The binder covers a largely hydrophobic β-sheet face on a cupin type-2 domain-containing protein from Pseudomonadota, together with the edge of that sheet and the neighbouring loops.

Target sequence: MLVGYIHKPKGTGARMHTHPNEQFNFVLKGTLHGSVDGHDFVAPQGTLIYIPADTPHTISATQEEDVIFLAIKDLSHGIIGTAVDGTMDGALYDPGFEPGATKA

Starting minibinder, 91 residues: GLPPLKLDNEKDLMELVRILIPYLKKSKKLSKKERRKERLKMIFRVVKLFQRVSKRRGKKSKIRVRIHKMKKGTIIIIEGDNFRIILVETN

The two are predicted to dock like this:
């Protein structure tokens, strides 16, 4: 299980991507813009967003301000895919320390 | 109106996480129909949390639900006076 505190600088975004994990984003400060399965959204502070598994999505900050949000997702496949050793099931990373913890 | 919802203390943020994590742990073992049912139960608890936080700022939030059907799926928007929950459902 991953809980990430993510600071996205103004004017930045991410490439459209998918992953097999369901994800929640909760906007703590600023406004998160994005697209999920071709549906655009604007998520100001106090918005919780649910992104289904295997669903194309991207998120961005506006040109005017940074956005800070909490990302919550299950890492069942990502831990194995990003772990150096790949030896066994289970979490190899503490929450927030994985390279994927900063991805939206 | 109320200022945007702020979960600025550790207890409120932890309660949100405590509501979300059990759903995520069980959901991948559920059918799509069961997952949606469990997701709605969890969302109800989130709404209650957000209403309690808003009430501490002096106003009881009224809840509105909007549904936007599109070619690829459905967006459900649940809104209080100072918070929003966006659920994306695929076909």
């Amino acid at each position: 299980m991953l809980v990430g505190y993510i600071h996205k600088p103004k004017g930045t975004g991410a490439r459209m991507h998918t992953h097999p994990n369901e994800q929640f984003n909760f906007v703590l400060k600023g406004t998160l813009h994005g697209s999920v399965d071709g549906h655009d959204f604007v998520a100001p502070q106090g918005t919780l967003i649910y992104i289904p598994a295997d669903t194309p999505h991207t998120i961005s900050a506006t040109q005017e301000e940074d956005v800070i949000f909490l990302a919550i997702k299950d890492l069942s496949h990502g831990i194995i895919g990003t772990a150096v050793d790949g030896t066994m099931d289970g979490a190899l990373y503490d929450p927030g320390f994985e390279p994927g913890a900063t991805k939206a | 109106g109320l200022p945007p919802l702020k979960l600025d203390n550790e207890k409120d943020l932890m309660e949100l996480v405590r509501i979300l994590i059990p759903y995520l742990k069980k959901s991948k073992k559920l059918s799509k129909k069961e997952r949606r049912k469990e997701r709605l139960k969890m969302i109800f608890r989130v709404v209650k949390l957000f209403q309690r936080v808003s009430k501490r700022r002096g106003k009881k939030s009224k809840i509105r639900v909007r549904i936007h059907k599109m070619k690829k799926g459905t967006i459900i928007i649940i809104e209080g006076d100072n918070f929003r929950i966006i659920l994306v459902e695929t076909n």

The binder's two helices lie across target F24, F26, L48 and I72, with salt bridges to target E22 and D74 at the rim. Its third strand pairs with the target backbone at G46, L48 and Y50, extending the sheet. All structures and outcomes here are predictions from a model, untested by experiment. Each design is made from, and compared with, the best one so far, called the parent.

With L5Q and R35L, the binder is predicted to hold the target far less firmly. In the parent, loop residue L5 touches target F26 and G46, and its backbone hydrogen-bonds to target Q45. Glutamine keeps only a contact with Q45. Position 35, in the second helix, just grazes target E22 as either arginine or leucine. This design alone cannot show which replacement is costly.

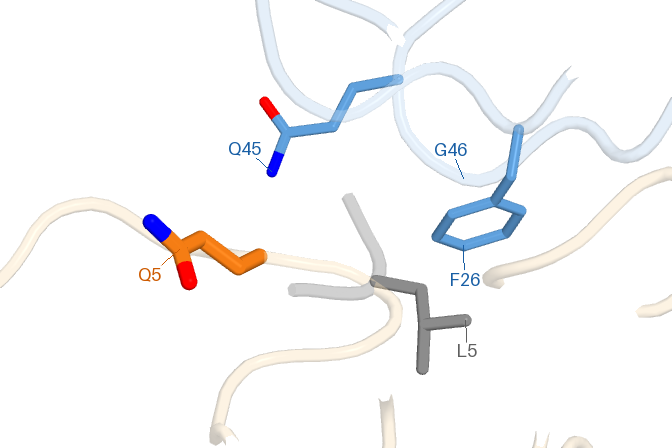
L5Q near target F26, Q45 and G46, with the old side chain gray, the new one orange and target residues blue. Each close-up shows one of several predicted models, with close polar atoms joined by dashes; some don't hold up in repeat predictions, and the text doesn't count them.

What R84K does to predicted binding is essentially nothing. In the third strand, lysine gives up arginine's hydrogen bond to the backbone of target V42, but still lies against target T47 and pairs with G46 and L48. The strand pairing probably matters more than the side-chain bond.

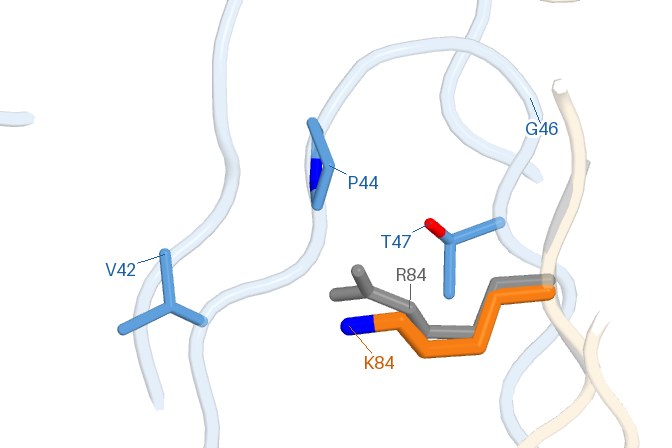
R84K beside target V42, P44, G46 and T47.

Relative to the parent, I43H makes the modelled interaction weaker. This second-helix isoleucine only brushes target L48, and histidine is similarly marginal to target F24 and L48. Binder I85, however, loses its contact with L48, suggesting that a polar ring disturbs the hydrophobic packing just behind the interface.

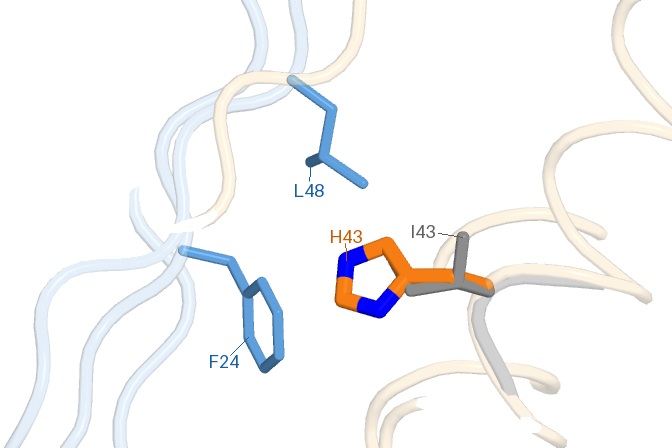
I43H near target F24 and L48.

With R84F, the binder is expected to hold the target just as firmly. The ring trades the hydrogen bond to target V42 for contact with target P44, while the backbone pairing persists. Position 84 thus accepts an aromatic side chain as well as a basic one.

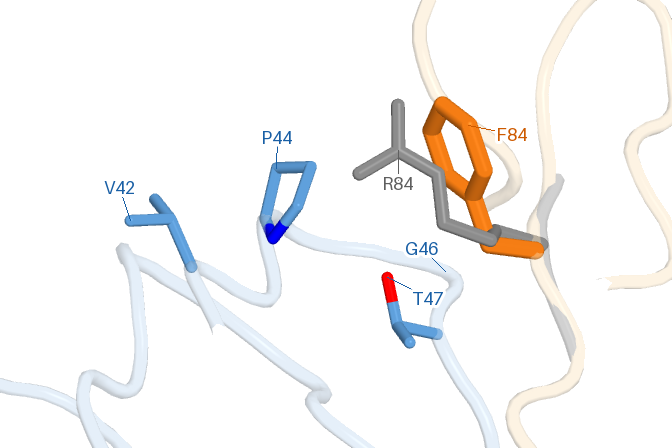
R84F alongside target V42, P44, G46 and T47.

L5Q on its own does essentially nothing to computed binding. Glutamine makes no lasting target contact, but binder L13 now meets target F26 and L28, perhaps covering for the missing leucine. The large loss in the first design therefore points to R35L or to the combination, though the contacts at position 35 do not explain it.

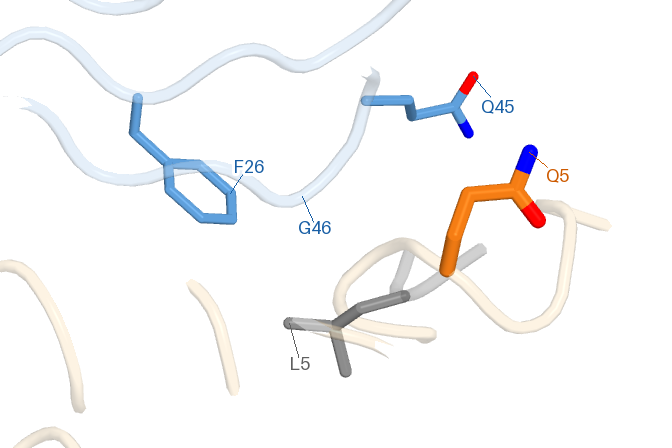
L5Q with target F26, Q45 and G46.

K6T makes the predicted interaction neither stronger nor weaker. In the N-terminal loop, threonine hydrogen-bonds to target Q45, which lysine scarcely reaches. An exposed hydrogen bond often gains little, because it replaces bonds to water.

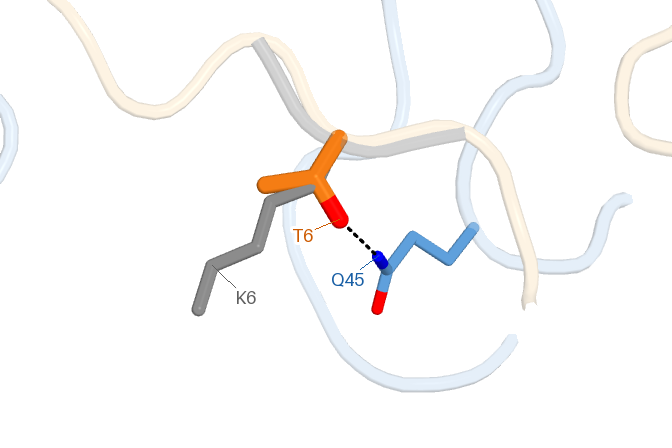
K6T next to target Q45.

With Y23V and L87R, the modelled binder holds the target far less firmly. In the first helix, Y23 hydrogen-bonds to target E22 and rests against both E22 and F24, whereas valine reaches only F24. In the third strand, L87 lies against target Y50, which arginine hardly touches. Binder T90 also loses target P52. Either the shortened side chain or the new charge could be responsible, or both.

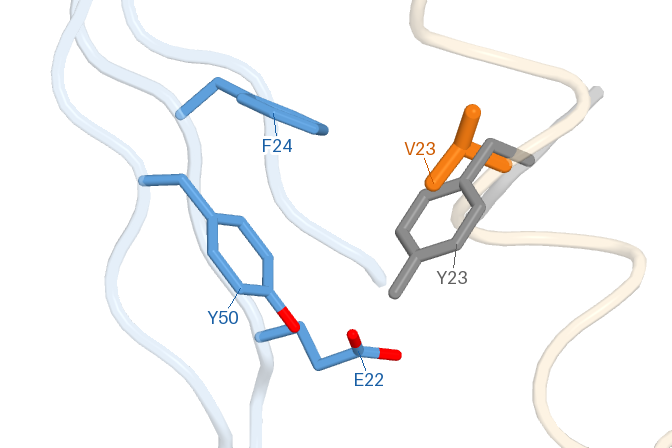
Y23V near target E22, F24 and Y50.

The net effect of L20F and L24Y on predicted binding is essentially nil. Both first-helix positions keep their partners, while phenylalanine adds target M1 and tyrosine adds target D74 and a hydrogen bond to the backbone of I72. Meanwhile, binder S27 loses its hydrogen bond to target E22, and binder K28 its salt bridge to D74. Gains from the larger rings may be cancelled at the polar rim.

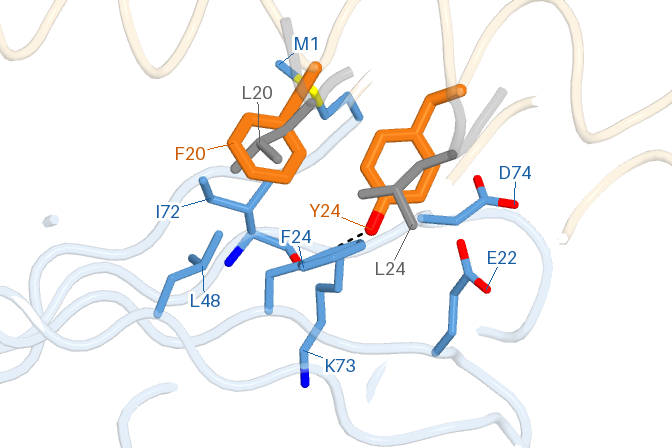
L20F and L24Y among target M1, E22, F24, L48, I72, K73 and D74.

Relative to the parent, F50Y makes the computed interaction weaker. This second-helix ring still meets target F26, and its new hydroxyl bonds to the backbone of target G46. Binder L5 loses its target contacts, but that is tolerated in L5Q. A likelier cost is placing a hydroxyl in hydrophobic surroundings, which the new bond may not repay.

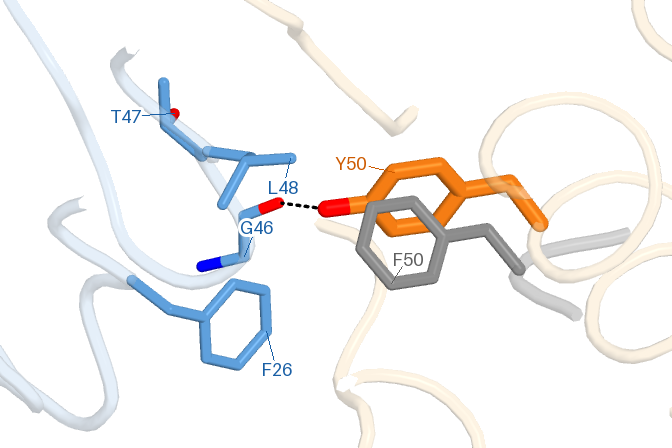
F50Y beside target F26, G46, T47 and L48.

With L5Y and V88H, the binder is predicted to hold the target more firmly. In the third strand, V88 touches target V36 and P52. Histidine keeps these, reaches target F41 and hydrogen-bonds to the backbone of target Y50 through both its side chain and its main chain, lengthening the strand pairing. Binder Y5 touches only target Q45, while binder L13 meets target F26 and L28. The contacts suggest histidine as the source of the gain, although this design does not separate the two. Both replacements pass into the new parent.

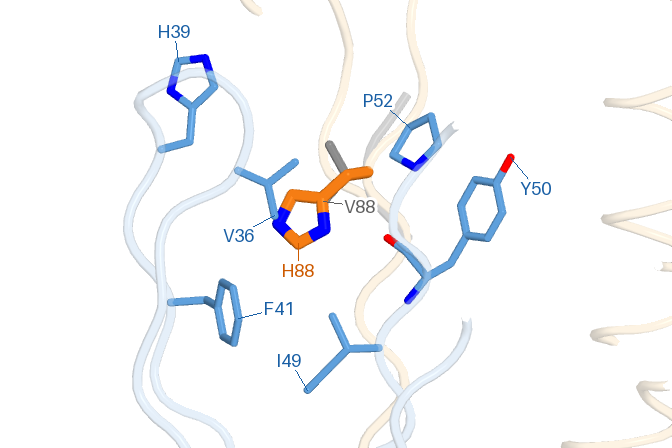
V88H among target V36, H39, F41, I49, Y50 and P52.

What I75A does to predicted binding, relative to this new parent, is improve it. In the second strand, alanine touches target H39 just as isoleucine does. The difference lies nearby: binder M70 leaves H39, and binder H68 settles against it and forms a hydrogen bond. The smaller side chain seems to make room for a better partner. This design becomes the parent.

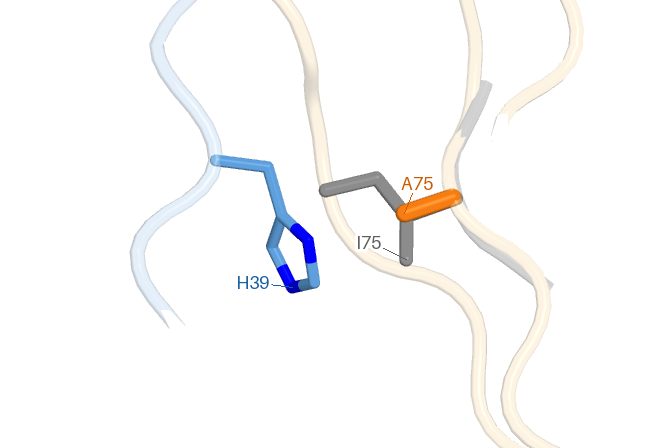
I75A next to target H39.

Together, L7H and H88V make the modelled interaction weaker. Loop position 7 has no persistent target contact before or after. Returning to valine at 88 removes the hydrogen bonds to target H39 and Y50 and the contact with target F41, and binder K71 loses its backbone pairing with target D37. The visible damage centres on the reversion.

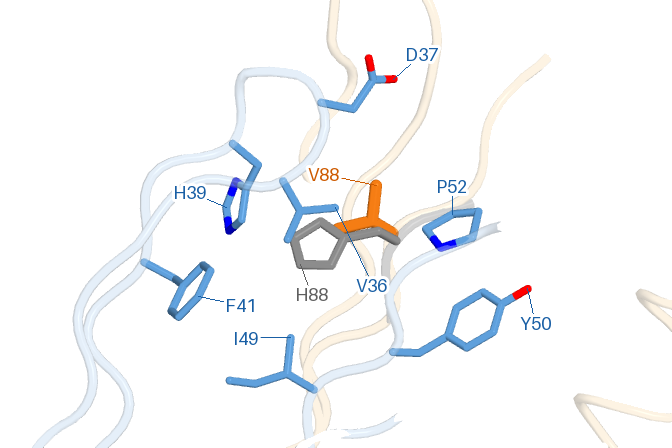
H88V among target V36, D37, H39, F41, I49, Y50 and P52.

With K69Q, the binder is expected to hold on just as firmly. This first-strand position only skims target G38 and H39 with either side chain, so its charge appears to contribute little.

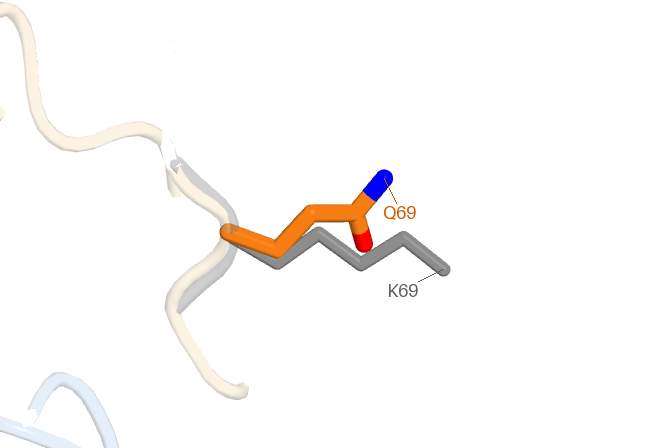
K69Q, with no target residue close enough to be drawn.

What H88V alone does to computed binding is reduce it greatly. Valine retains target V36 and P52 but loses H39, F41 and the bonds to Y50, and binder H68 also lets go of H39. This isolates the value of histidine, whose ring apparently suits a site that offers both hydrophobic surface and hydrogen-bond partners. Why the loss is milder alongside L7H is unclear.

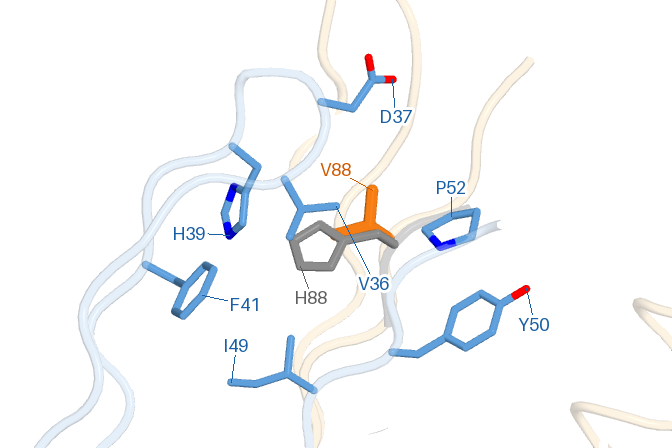
H88V with target V36, D37, H39, F41, I49, Y50 and P52.

Relative to the parent, H68R and K71F leave the predicted interaction neither stronger nor weaker. In the first strand, arginine stays against target H39 without the hydrogen bond, so that bond alone may not explain the benefit of I75A. At loop position 71, phenylalanine preserves the contacts with target D37 and G38, including hydrogen bonds that need only the binder's backbone.

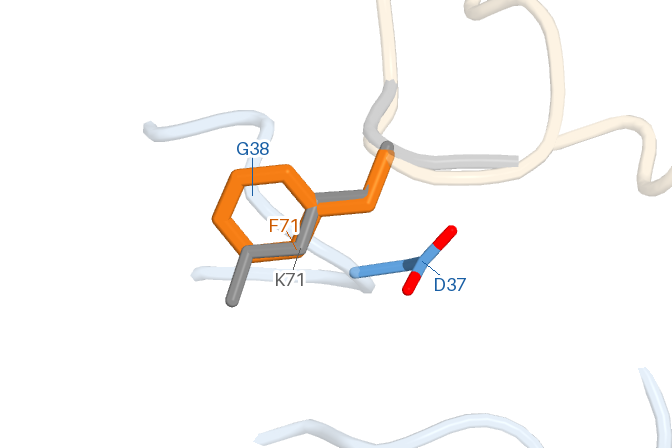
K71F beside target D37 and G38.

With P3D, the modelled binder holds the target just as firmly. Neither proline nor aspartate makes lasting contact from this spot near the N-terminus, consistent with a position outside the interface.

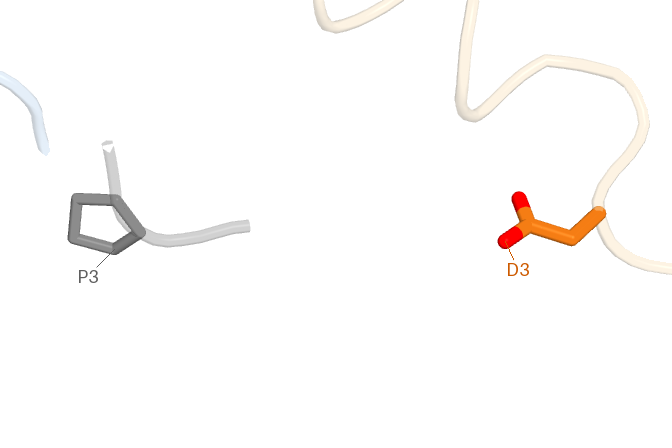
P3D, with the old binder laid onto the new pose and no target residue near enough to be drawn.

The effect of L7M and L16Y on predicted binding is to reduce it. Methionine brings loop position 7 into contact with target F26, which first-helix position 16 touches as either leucine or tyrosine. Binder L20 and V46, however, both lose target L48. Crowding around F26 may shift the helices, though neither replacement can be singled out.

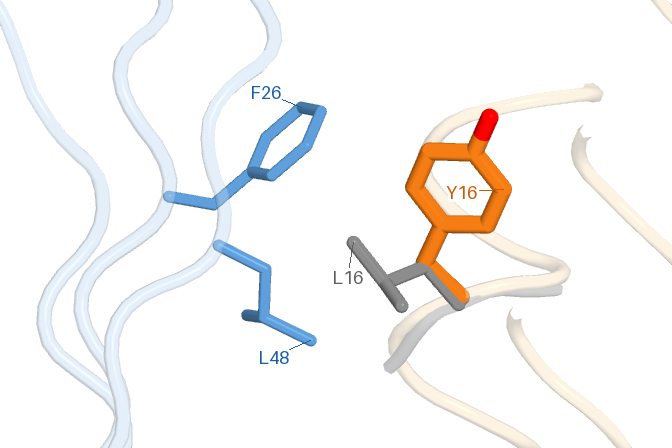
L16Y near target F26 and L48.

The best design overall carries L5Y, I75A and V88H, and is predicted to bind far better than the starting binder.

Final sequence: GLPPYKLDNEKDLMELVRILIPYLKKSKKLSKKERRKERLKMIFRVVKLFQRVSKRRGKKSKIRVRIHKMKKGTAIIIEGDNFRIILHETN

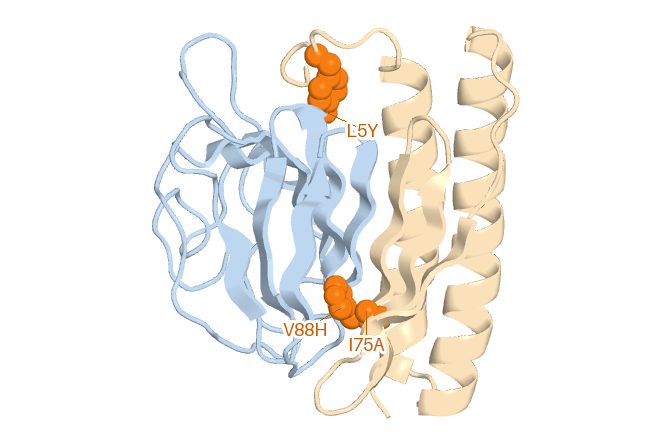
The final complex, with the target pale blue, the binder pale orange and side chains that differ from the start as orange spheres.

The predictions favor a binder that covers this target's hydrophobic face and pairs with its sheet edge. On the face, nonpolar binder residues L13, L16, L20, L24, M42, V46 and F50 cover the patch around target F24, F26, L48 and I72. At the rim, binder Y23, S27 and R39 offer hydroxyls and a positive charge to target E22, and binder K28 meets target D74. Along the edge, binder positions 84, 86 and 88 supply backbone pairing. The side chain at 84 can vary, but 88 strongly favors histidine over valine, and 75 does better with small alanine beside target H39.

The predictions disfavor added polarity at binder positions 43 and 50, as well as the pairs Y23V with L87R, L7M with L16Y, and L5Q with R35L. An extra hydrogen bond or a larger ring is not enough in itself: the favored replacements add contacts along the sheet edge and around target H39 while largely preserving the helix packing and the polar rim.